# Reading a minibinder interface through its mutations

The target is a phage tail protein from Pseudomonas, possibly a single domain of it.

Target sequence: MAKSYAKPTLKDFPVTGEVTISLSKVKTLTVKIPDAAFDPYSNARLTLGVGSTSPTPVGAFTPLTEGEEGTPCKDVTMTLTNADLTAYLDKLVELRYEVSYESWDPDMSEPQLLRIKA

Starting binder: SLSKRRVLSEEEKAEFERRFEERIKNLDPNLSVSVEVEKKTLIILVFERDENGNERELFNIHVVIRPGMSFEELFERALSLFREAMERKRRQ

Predicted complex (target, then binder):
Amino acid sequence: MAKSYAKPTLKDFPVTGEVTISLSKVKTLTVKIPDAAFDPYSNARLTLGVGSTSPTPVGAFTPLTEGEEGTPCKDVTMTLTNADLTAYLDKLVELRYEVSYESWDPDMSEPQLLRIKA
Amino acid sequence: SLSKRRVLSEEEKAEFERRFEERIKNLDPNLSVSVEVEKKTLIILVFERDENGNERELFNIHVVIRPGMSFEELFERALSLFREAMERKRRQ
């Protein structure tokens, strides 16, 4: 049974289907991971994708749970820089997080759409 | 066996990475790995070098480091997951 994870949210931006990011105004984008029933030993990493292309991972994995009991980590965030987004100028990008635990086939979140502008 | 501590030292991580990469390069010399440890999870990123010399992440493996696991048990578990991932990739 594949898990479905809610899309990430963005600090300082409204929760909407599409968010416009101006690279001249935004130096870093703080990505917030919604609370969910993550399995023990789960980790997340951000991905960026355009259309049907394979998503590109960004940054390192961040733990979603602590200990064997799987206590949720509080206020999990990850950061994108404008350098991470430069390749997507004038494109509509799908921002997701991938969730992994002891496996080789991560579960992907729903996307937050980002419209990247200068 | 690994220390009673559940987190690999930097020396243990480096040795794991070296040995794991050596093992997988015997199967395919275009493969390489990078090993990270987050809390009690061993994370192995597997890269493949294409004909143009570009490297891409092929897949990653997450292995839980359980109390009392030896280095060899962790290594063999990681190889087991690697084999499953490679088998799936060959079918794609």

All structures and outcomes here are computer predictions, with no laboratory measurement behind them.

## Round 1: p.Glu84Gln + p.Ala85Leu

Problem: How does the starting binder fare with these neighboring mutations in its second helix?

Solution: It comes out far behind in the prediction. Both original residues rest against target Trp104, but the variant has no reliable pose. Leucine may crowd a space suited to alanine, though neither mutation is tested alone. The starting binder remains the current lead.

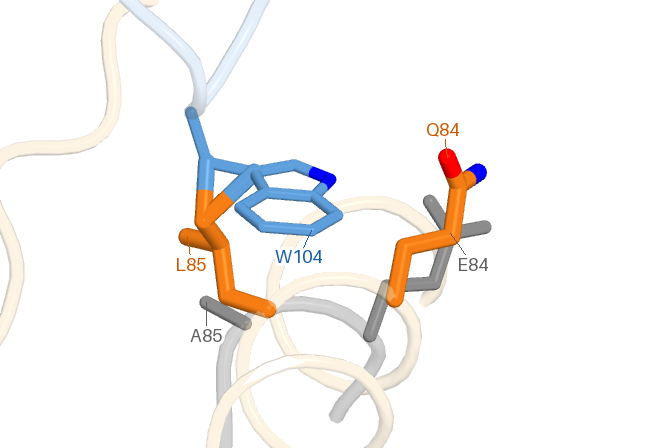
Binder p.Glu84Gln + p.Ala85Leu beside target Trp104, with old side chains gray, new ones orange and target residues blue. In every panel, a dashed line is a polar contact in that particular model; the text follows the consensus of the predictions, so the two can differ.

## Round 2: p.Ile44Val + p.Val64Ile

Problem: What happens when the binder's second and third strands trade isoleucine and valine?

Solution: Binding is more likely, by the model, and this becomes the current lead. Ile64 keeps valine's contacts with target Tyr41 and Glu102, including a backbone hydrogen bond, and also reaches Tyr101. Binder Lys40 gains contact with target Glu68. Position 44 has no consistent target contact either way, so isoleucine's extra carbon at 64 is the plausible, unproven cause.

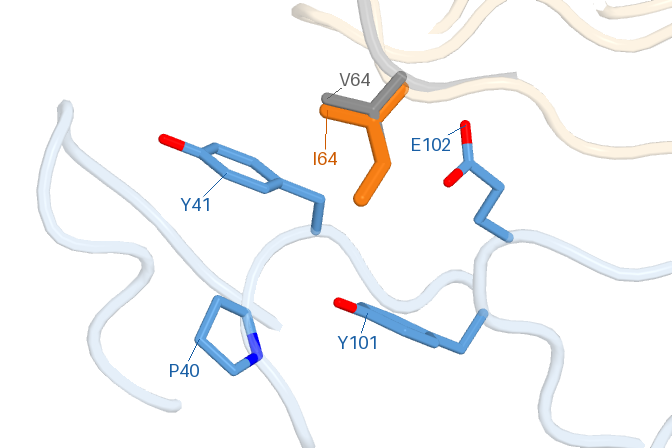
Binder p.Val64Ile with target Pro40, Tyr41, Tyr101 and Glu102.

## Round 3: p.Glu36Arg + p.Ala85Val

Problem: What follows from reversing a first-strand charge and branching a helix side chain?

Solution: The pair falls far behind the current lead in the prediction. Arg36 gives up glutamate's faint contact with target Phe61, while Val85 still meets target Trp104. Binder Glu38 loses target Pro63, and binder Asn60 loses its hydrogen bond to target Glu98. Bulk at 85 is again a suspect, but shares suspicion with the charge reversal.

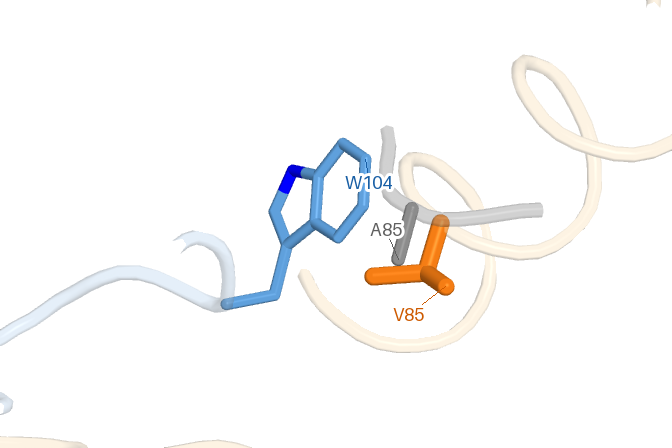
Binder p.Ala85Val with target Trp104.

## Round 4: p.His62Met

Problem: How does flexible methionine compare with histidine in the binder's third strand?

Solution: By the model, it is much less likely to bind. Methionine still touches target Asn43, Phe61 and Ser100 and adds Tyr101, but histidine's hydrogen bond to Asn43 disappears, as does binder Asn60's bond to target Glu98. Extra nonpolar contact apparently cannot replace the polar ring.

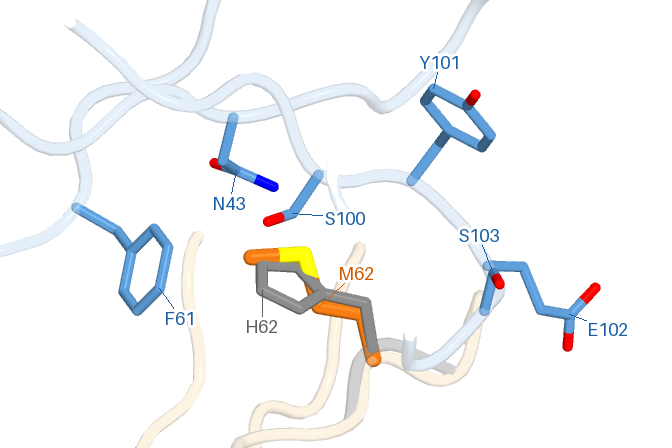
Binder p.His62Met with target Asn43, Phe61, Ser100, Tyr101, Glu102 and Ser103.

## Round 5: p.Ser3Arg

Problem: What does a positive charge in the binder's opening loop do?

Solution: The prediction is about level, and the current lead stays. Neither residue keeps in contact with the target, which probably explains the indifference.

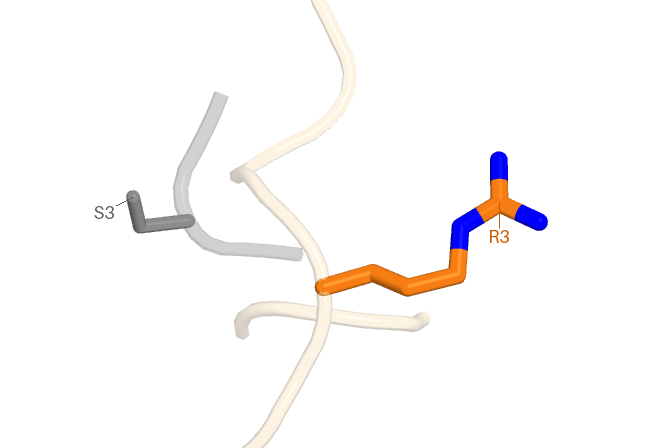
Binder p.Ser3Arg, with the old binder overlaid on the new pose and no target residue near enough to draw.

## Round 6: p.Glu84Lys

Problem: How does the model respond to a charge reversal in the binder's second helix?

Solution: The variant comes out behind. Lysine touches target Trp104 just as glutamate does. Binder Arg5 gains a hydrogen bond to target Tyr41 and binder Ile61 meets Trp104, while binder Lys40 loses target Glu68. These mixed shifts do not clearly explain the decline.

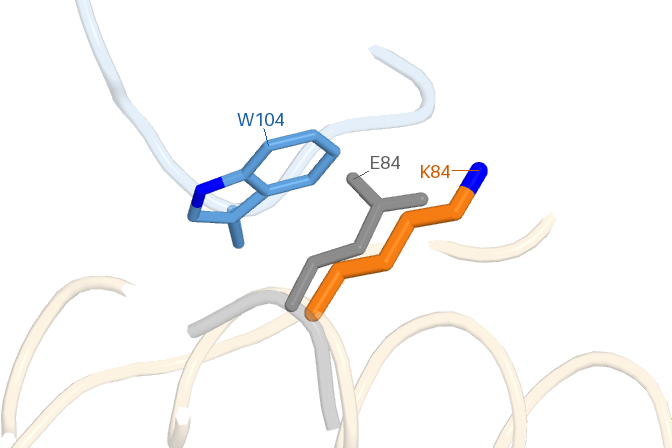
Binder p.Glu84Lys with target Trp104.

## Round 7: p.Glu38Leu

Problem: What happens when a charged residue in a binder loop turns hydrophobic?

Solution: This design comes out ahead in the prediction and becomes the current lead. Glutamate touches target Asn43 and Pro63; leucine keeps those and adds Phe61 and Thr62. Binder Arg5 also gains a hydrogen bond to target Tyr41. Leucine probably suits this uncharged patch because covering it no longer means stripping water from a charge.

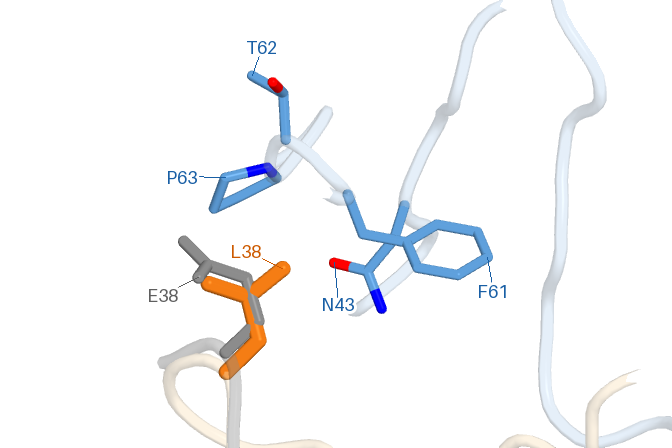
Binder p.Glu38Leu with target Asn43, Phe61, Thr62 and Pro63.

## Round 8: p.Thr41His + p.His62Trp

Problem: How do larger side chains fare in the binder's second and third strands?

Solution: Together they make binding far less likely, by the model. Both original residues hydrogen-bond to target Asn43, and neither replacement does. His41 instead bonds to the backbone at target Tyr41 and Tyr101, and Trp62 to target Ser100. Binder Leu38 also loses much of its contact. The new bonds seem poor compensation, though the mutations' effects cannot be separated.

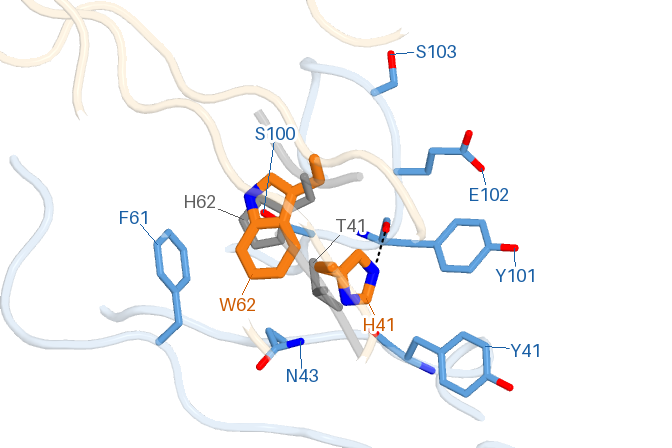
Binder p.Thr41His + p.His62Trp with target Tyr41, Asn43, Phe61 and Ser100 through Ser103.

## Round 9: p.Leu38Met + p.Ile43Phe

Problem: What comes of reshaping hydrophobic side chains in a binder loop and the second strand?

Solution: The prediction puts the pair far behind. Met38 loses target Asn43, while Phe43 reaches it and retains isoleucine's contact with target Phe61. Binder His62 loses Asn43 entirely, and binder Lys39 loses target Pro63. The new ring may displace histidine from its partner, although methionine could contribute.

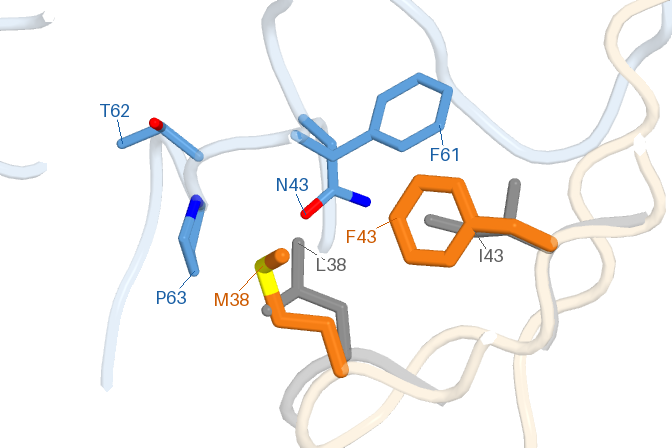
Binder p.Leu38Met + p.Ile43Phe with target Asn43, Phe61, Thr62 and Pro63.

## Round 10: p.Ile61Tyr + p.Arg88Lys

Problem: What if the binder's third strand gains a ring and its second helix exchanges basic residues?

Solution: The model rates binding less likely. Position 61 only grazes target Ser103 and Trp104 either way, and Lys88 keeps arginine's contact with Trp104. Elsewhere, binder His62 loses its backbone bond to target Ser103, Ile64 loses target Tyr101, and Arg66 loses a salt bridge to target Glu102. This suggests a shifted strand, with either mutation possibly responsible.

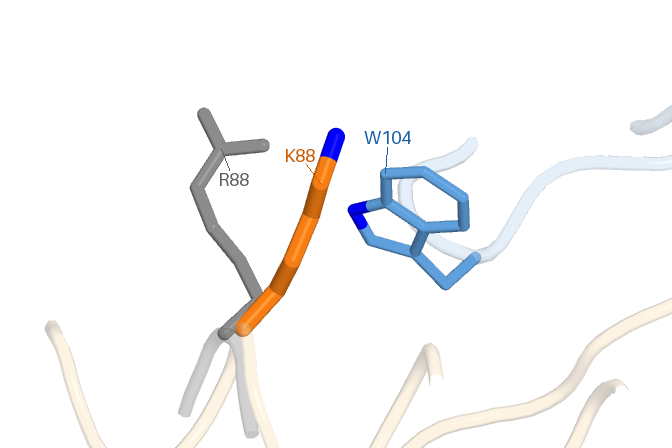
Binder p.Arg88Lys with target Trp104, the old binder overlaid on the new pose.

## Round 11: p.His62Phe

Problem: How does a nonpolar ring compare with histidine at this strand position?

Solution: Phenylalanine comes out far behind in the prediction. It keeps target Phe61, Ser100 and the backbone bond to Ser103, but loses Asn43 altogether. Binder Asn60 also leaves Phe61. A ring alone appears insufficient without histidine's hydrogen-bonding nitrogens.

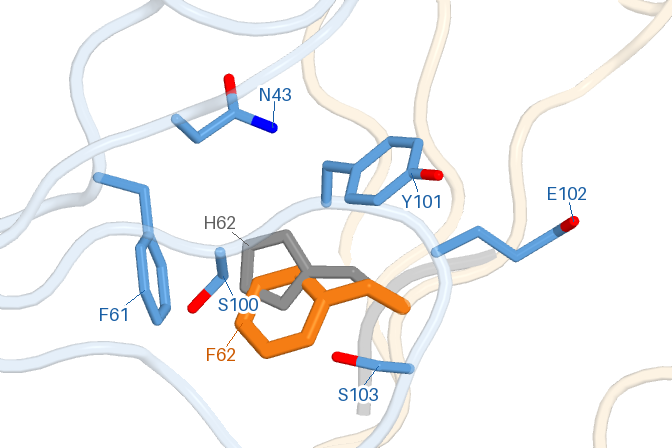
Binder p.His62Phe with target Asn43, Phe61 and Ser100 through Ser103.

## Round 12: p.Leu81Gly + p.Glu84Gln

Problem: What follows from removing a side chain and a charge from the binder's second helix?

Solution: The result is less likely to bind, by the model. Gly81 gives up leucine's light contact with target Glu102 and Ser103. Gln84 still touches target Trp104 but lacks glutamate's hydrogen bond to it, while binder Arg88 gains a salt bridge to target Asp105. Either the lost bond or glycine's tendency to loosen helices could matter.

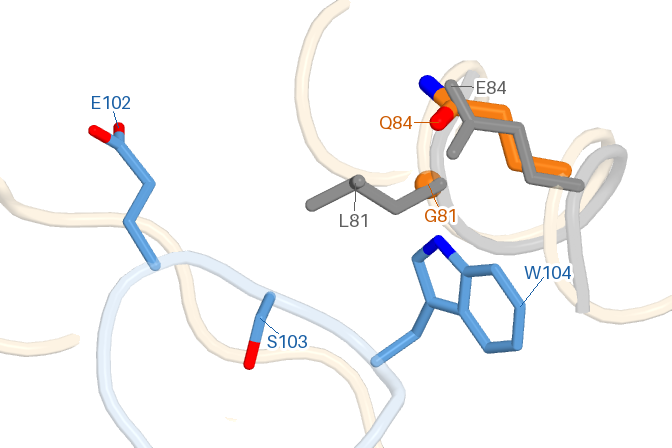
Binder p.Leu81Gly + p.Glu84Gln with target Glu102, Ser103 and Trp104.

## Round 13: p.Asn60Gln + p.His62Ile

Problem: How does the binder's third strand fare with a longer amide and a branched hydrophobic residue?

Solution: It falls behind in the prediction. Gln60 keeps asparagine's contacts with target Phe61 and Glu98, adding Pro106 and a hydrogen bond to Ser100. Ile62 leaves target Asn43 and Phe61 for Tyr101 and Glu102. The decline is milder than with other His62 replacements, so glutamine may compensate, but it is never tested alone.

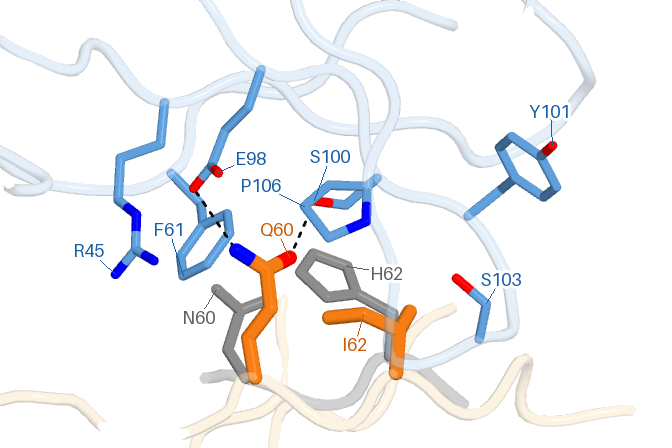
Binder p.Asn60Gln + p.His62Ile with target Arg45, Phe61, Glu98, Ser100, Tyr101, Ser103 and Pro106.

## Round 14: p.Lys40Tyr + p.Leu81Phe

Problem: What do aromatic rings do in a binder loop and the second helix?

Solution: By the model they make binding more likely, and the pair becomes the current lead. Tyr40 keeps lysine's contact with target Tyr41 and Glu68, adds Gly67, and trades the Glu68 salt bridge for a bond to its backbone. Phe81 settles against target Glu102 and Ser103, which leucine only brushes. Binder Leu38 loses target Phe61, Thr62 and Pro63. The broad rings seem to outweigh that loss, though their separate shares are unknown.

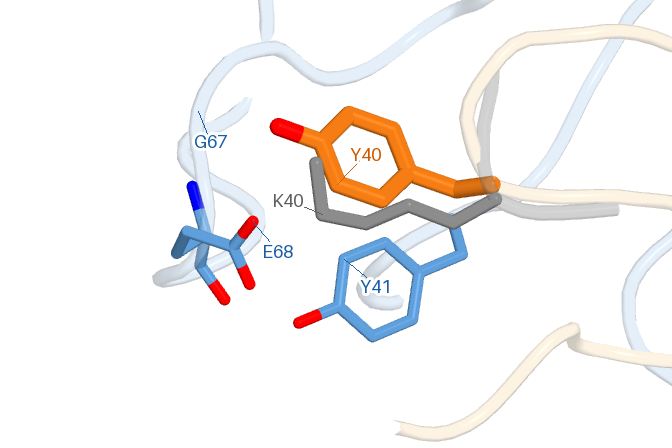
Binder p.Lys40Tyr with target Tyr41, Gly67 and Glu68.

## Round 15: p.His62Met + p.Ile64Ser

Problem: What happens with methionine and a small polar residue together in the binder's third strand?

Solution: Binding becomes much less likely, by the model. Met62 again lacks the hydrogen bond to target Asn43. Ser64 keeps target Tyr41 and the backbone bond to Glu102, but loses isoleucine's packing against Tyr101 and Glu102. Binder Arg5 and Thr41 lose their bonds to Tyr41. Methionine alone causes a large drop in round 4, so serine's share is uncertain.

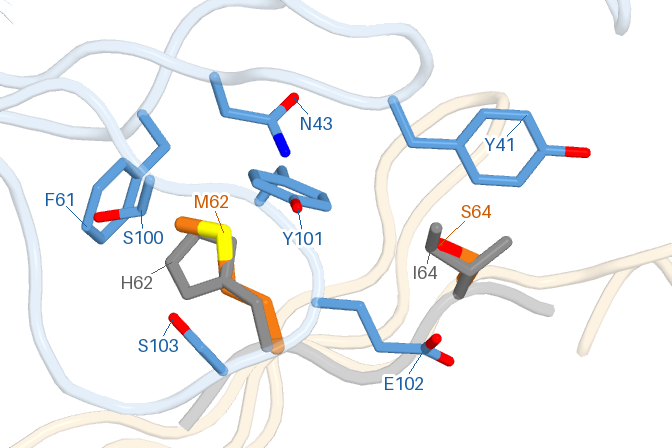
Binder p.His62Met + p.Ile64Ser with target Tyr41, Asn43, Phe61 and Ser100 through Ser103.

## Round 16: p.Tyr40Phe + p.Glu57Asp

Problem: What if the binder loses a loop hydroxyl and shortens a third-strand acid?

Solution: The prediction is roughly unchanged, so the current lead stays. Phe40 still touches target Tyr41, Gly67 and Glu68, without tyrosine's backbone bond. Asp57 preserves the salt bridge to target Arg45 and contact with Pro57, and no longer sits near the like charge of Glu98. The ring and the negative charge appear to be what matter.

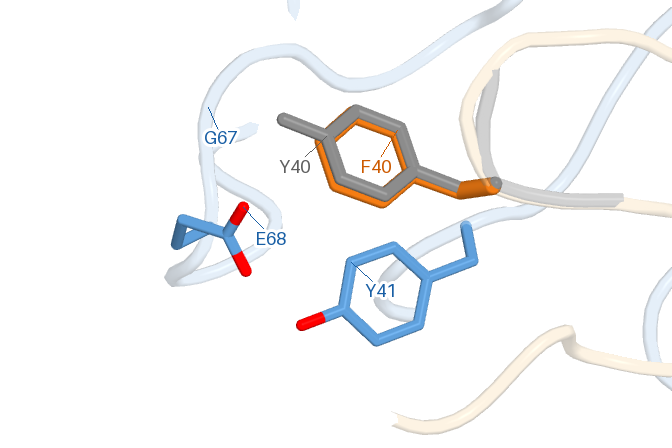
Binder p.Tyr40Phe with target Tyr41, Gly67 and Glu68.

## Round 17: p.Arg66Gln

Problem: What does neutralizing this binder loop residue do?

Solution: The variant about ties with the current lead in the prediction and is not kept. Arginine now only skims target Tyr101 and Glu102, and glutamine makes no lasting contact, so there seems little to lose.

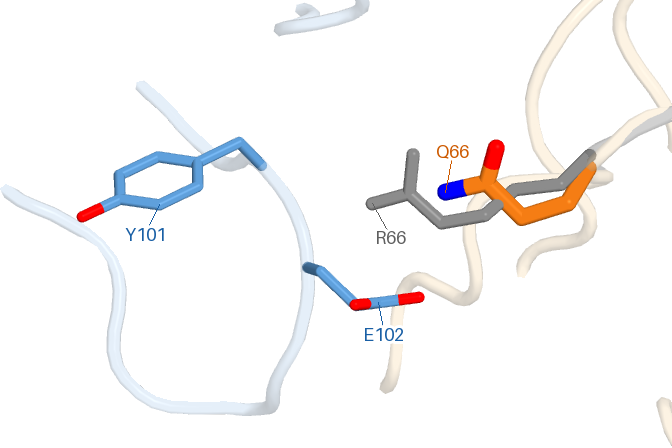
Binder p.Arg66Gln with target Tyr101 and Glu102.

## Round 18: p.Arg5Pro + p.Asn60Gly

Problem: How do proline in the binder's opening loop and glycine in its third strand fare?

Solution: They come out behind in the prediction. Pro5 forfeits arginine's hydrogen bond to target Tyr41 and salt bridge to Glu68. Gly60 loses asparagine's contact with target Phe61 and bond to Glu98. Binder His62 also loses target Asn43. Either mutation could account for the decline.

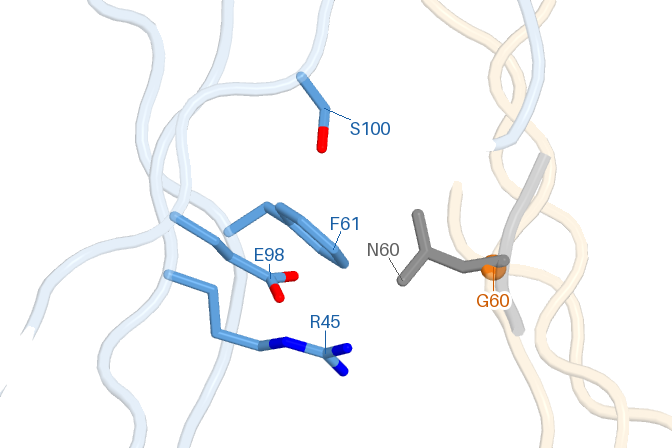
Binder p.Asn60Gly with target Arg45, Phe61, Glu98 and Ser100.

## Round 19: p.Glu57Ile

Problem: What happens when this acid in the binder's third strand turns hydrophobic?

Solution: The design is far less likely to bind, by the model. Isoleucine still touches target Pro57, and binder Leu45 gains target Phe61, but the salt bridge to target Arg45 is gone. Since aspartate is tolerated in round 16, the charge pair probably matters more than relief from repulsion by target Glu98.

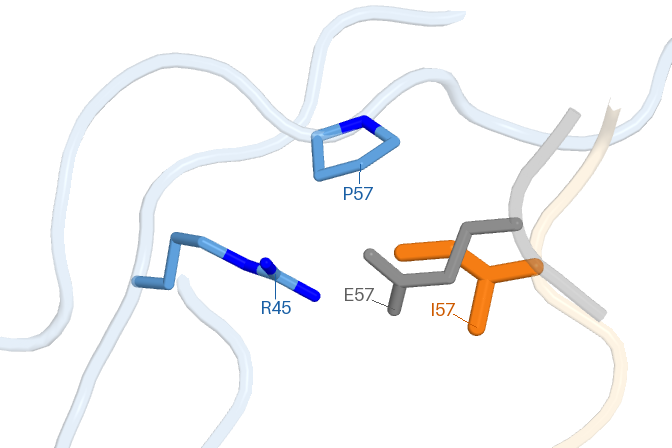
Binder p.Glu57Ile with target Arg45 and Pro57.

## What the predictions favor

The best design carries p.Glu38Leu + p.Lys40Tyr + p.Ile44Val + p.Val64Ile + p.Leu81Phe. It comes out far ahead of the starting binder, with a confidently predicted interface.

Final binder: SLSKRRVLSEEEKAEFERRFEERIKNLDPNLSVSVEVLKYTLIVLVFERDENGNERELFNIHVIIRPGMSFEELFERALSFFREAMERKRRQ

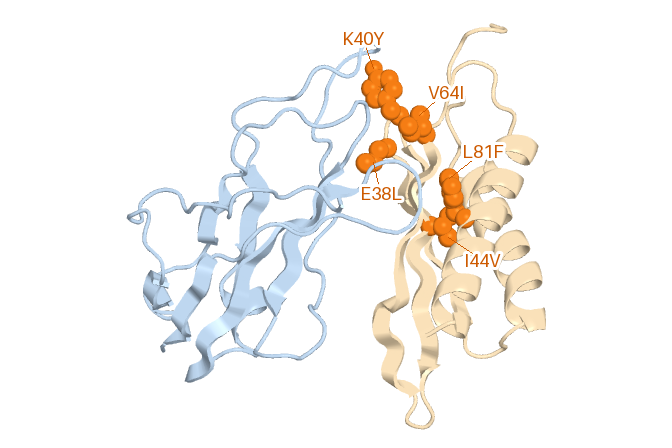
The final complex, target pale blue and binder pale orange, with side chains that differ from the start as orange spheres.

The predictions most clearly favor binder His62, hydrogen-bonded to target Asn43, and an acid at binder position 57, paired with target Arg45. Binder Thr41, Asn60 and Arg5 supply further polar links, to target Asn43, Glu98 and Glu68 respectively, though none is tested alone.

Around these, the model prefers leucine to glutamate at binder position 38. On evidence from paired mutations, it also favors isoleucine at 64 against target Tyr41 and Tyr101, an aromatic ring at 40 beside target Gly67 and Glu68, and phenylalanine at 81 against target Glu102 and Ser103. Binder Glu84, Ala85 and Arg88 remain the favored partners for target Trp104.

The predictions argue against replacing binder His62, removing the charge at 57 or putting lysine at 84, and more tentatively against extra bulk at 41, 43 or 85. Added packing appears to help when the polar links to target Asn43 and Arg45 survive.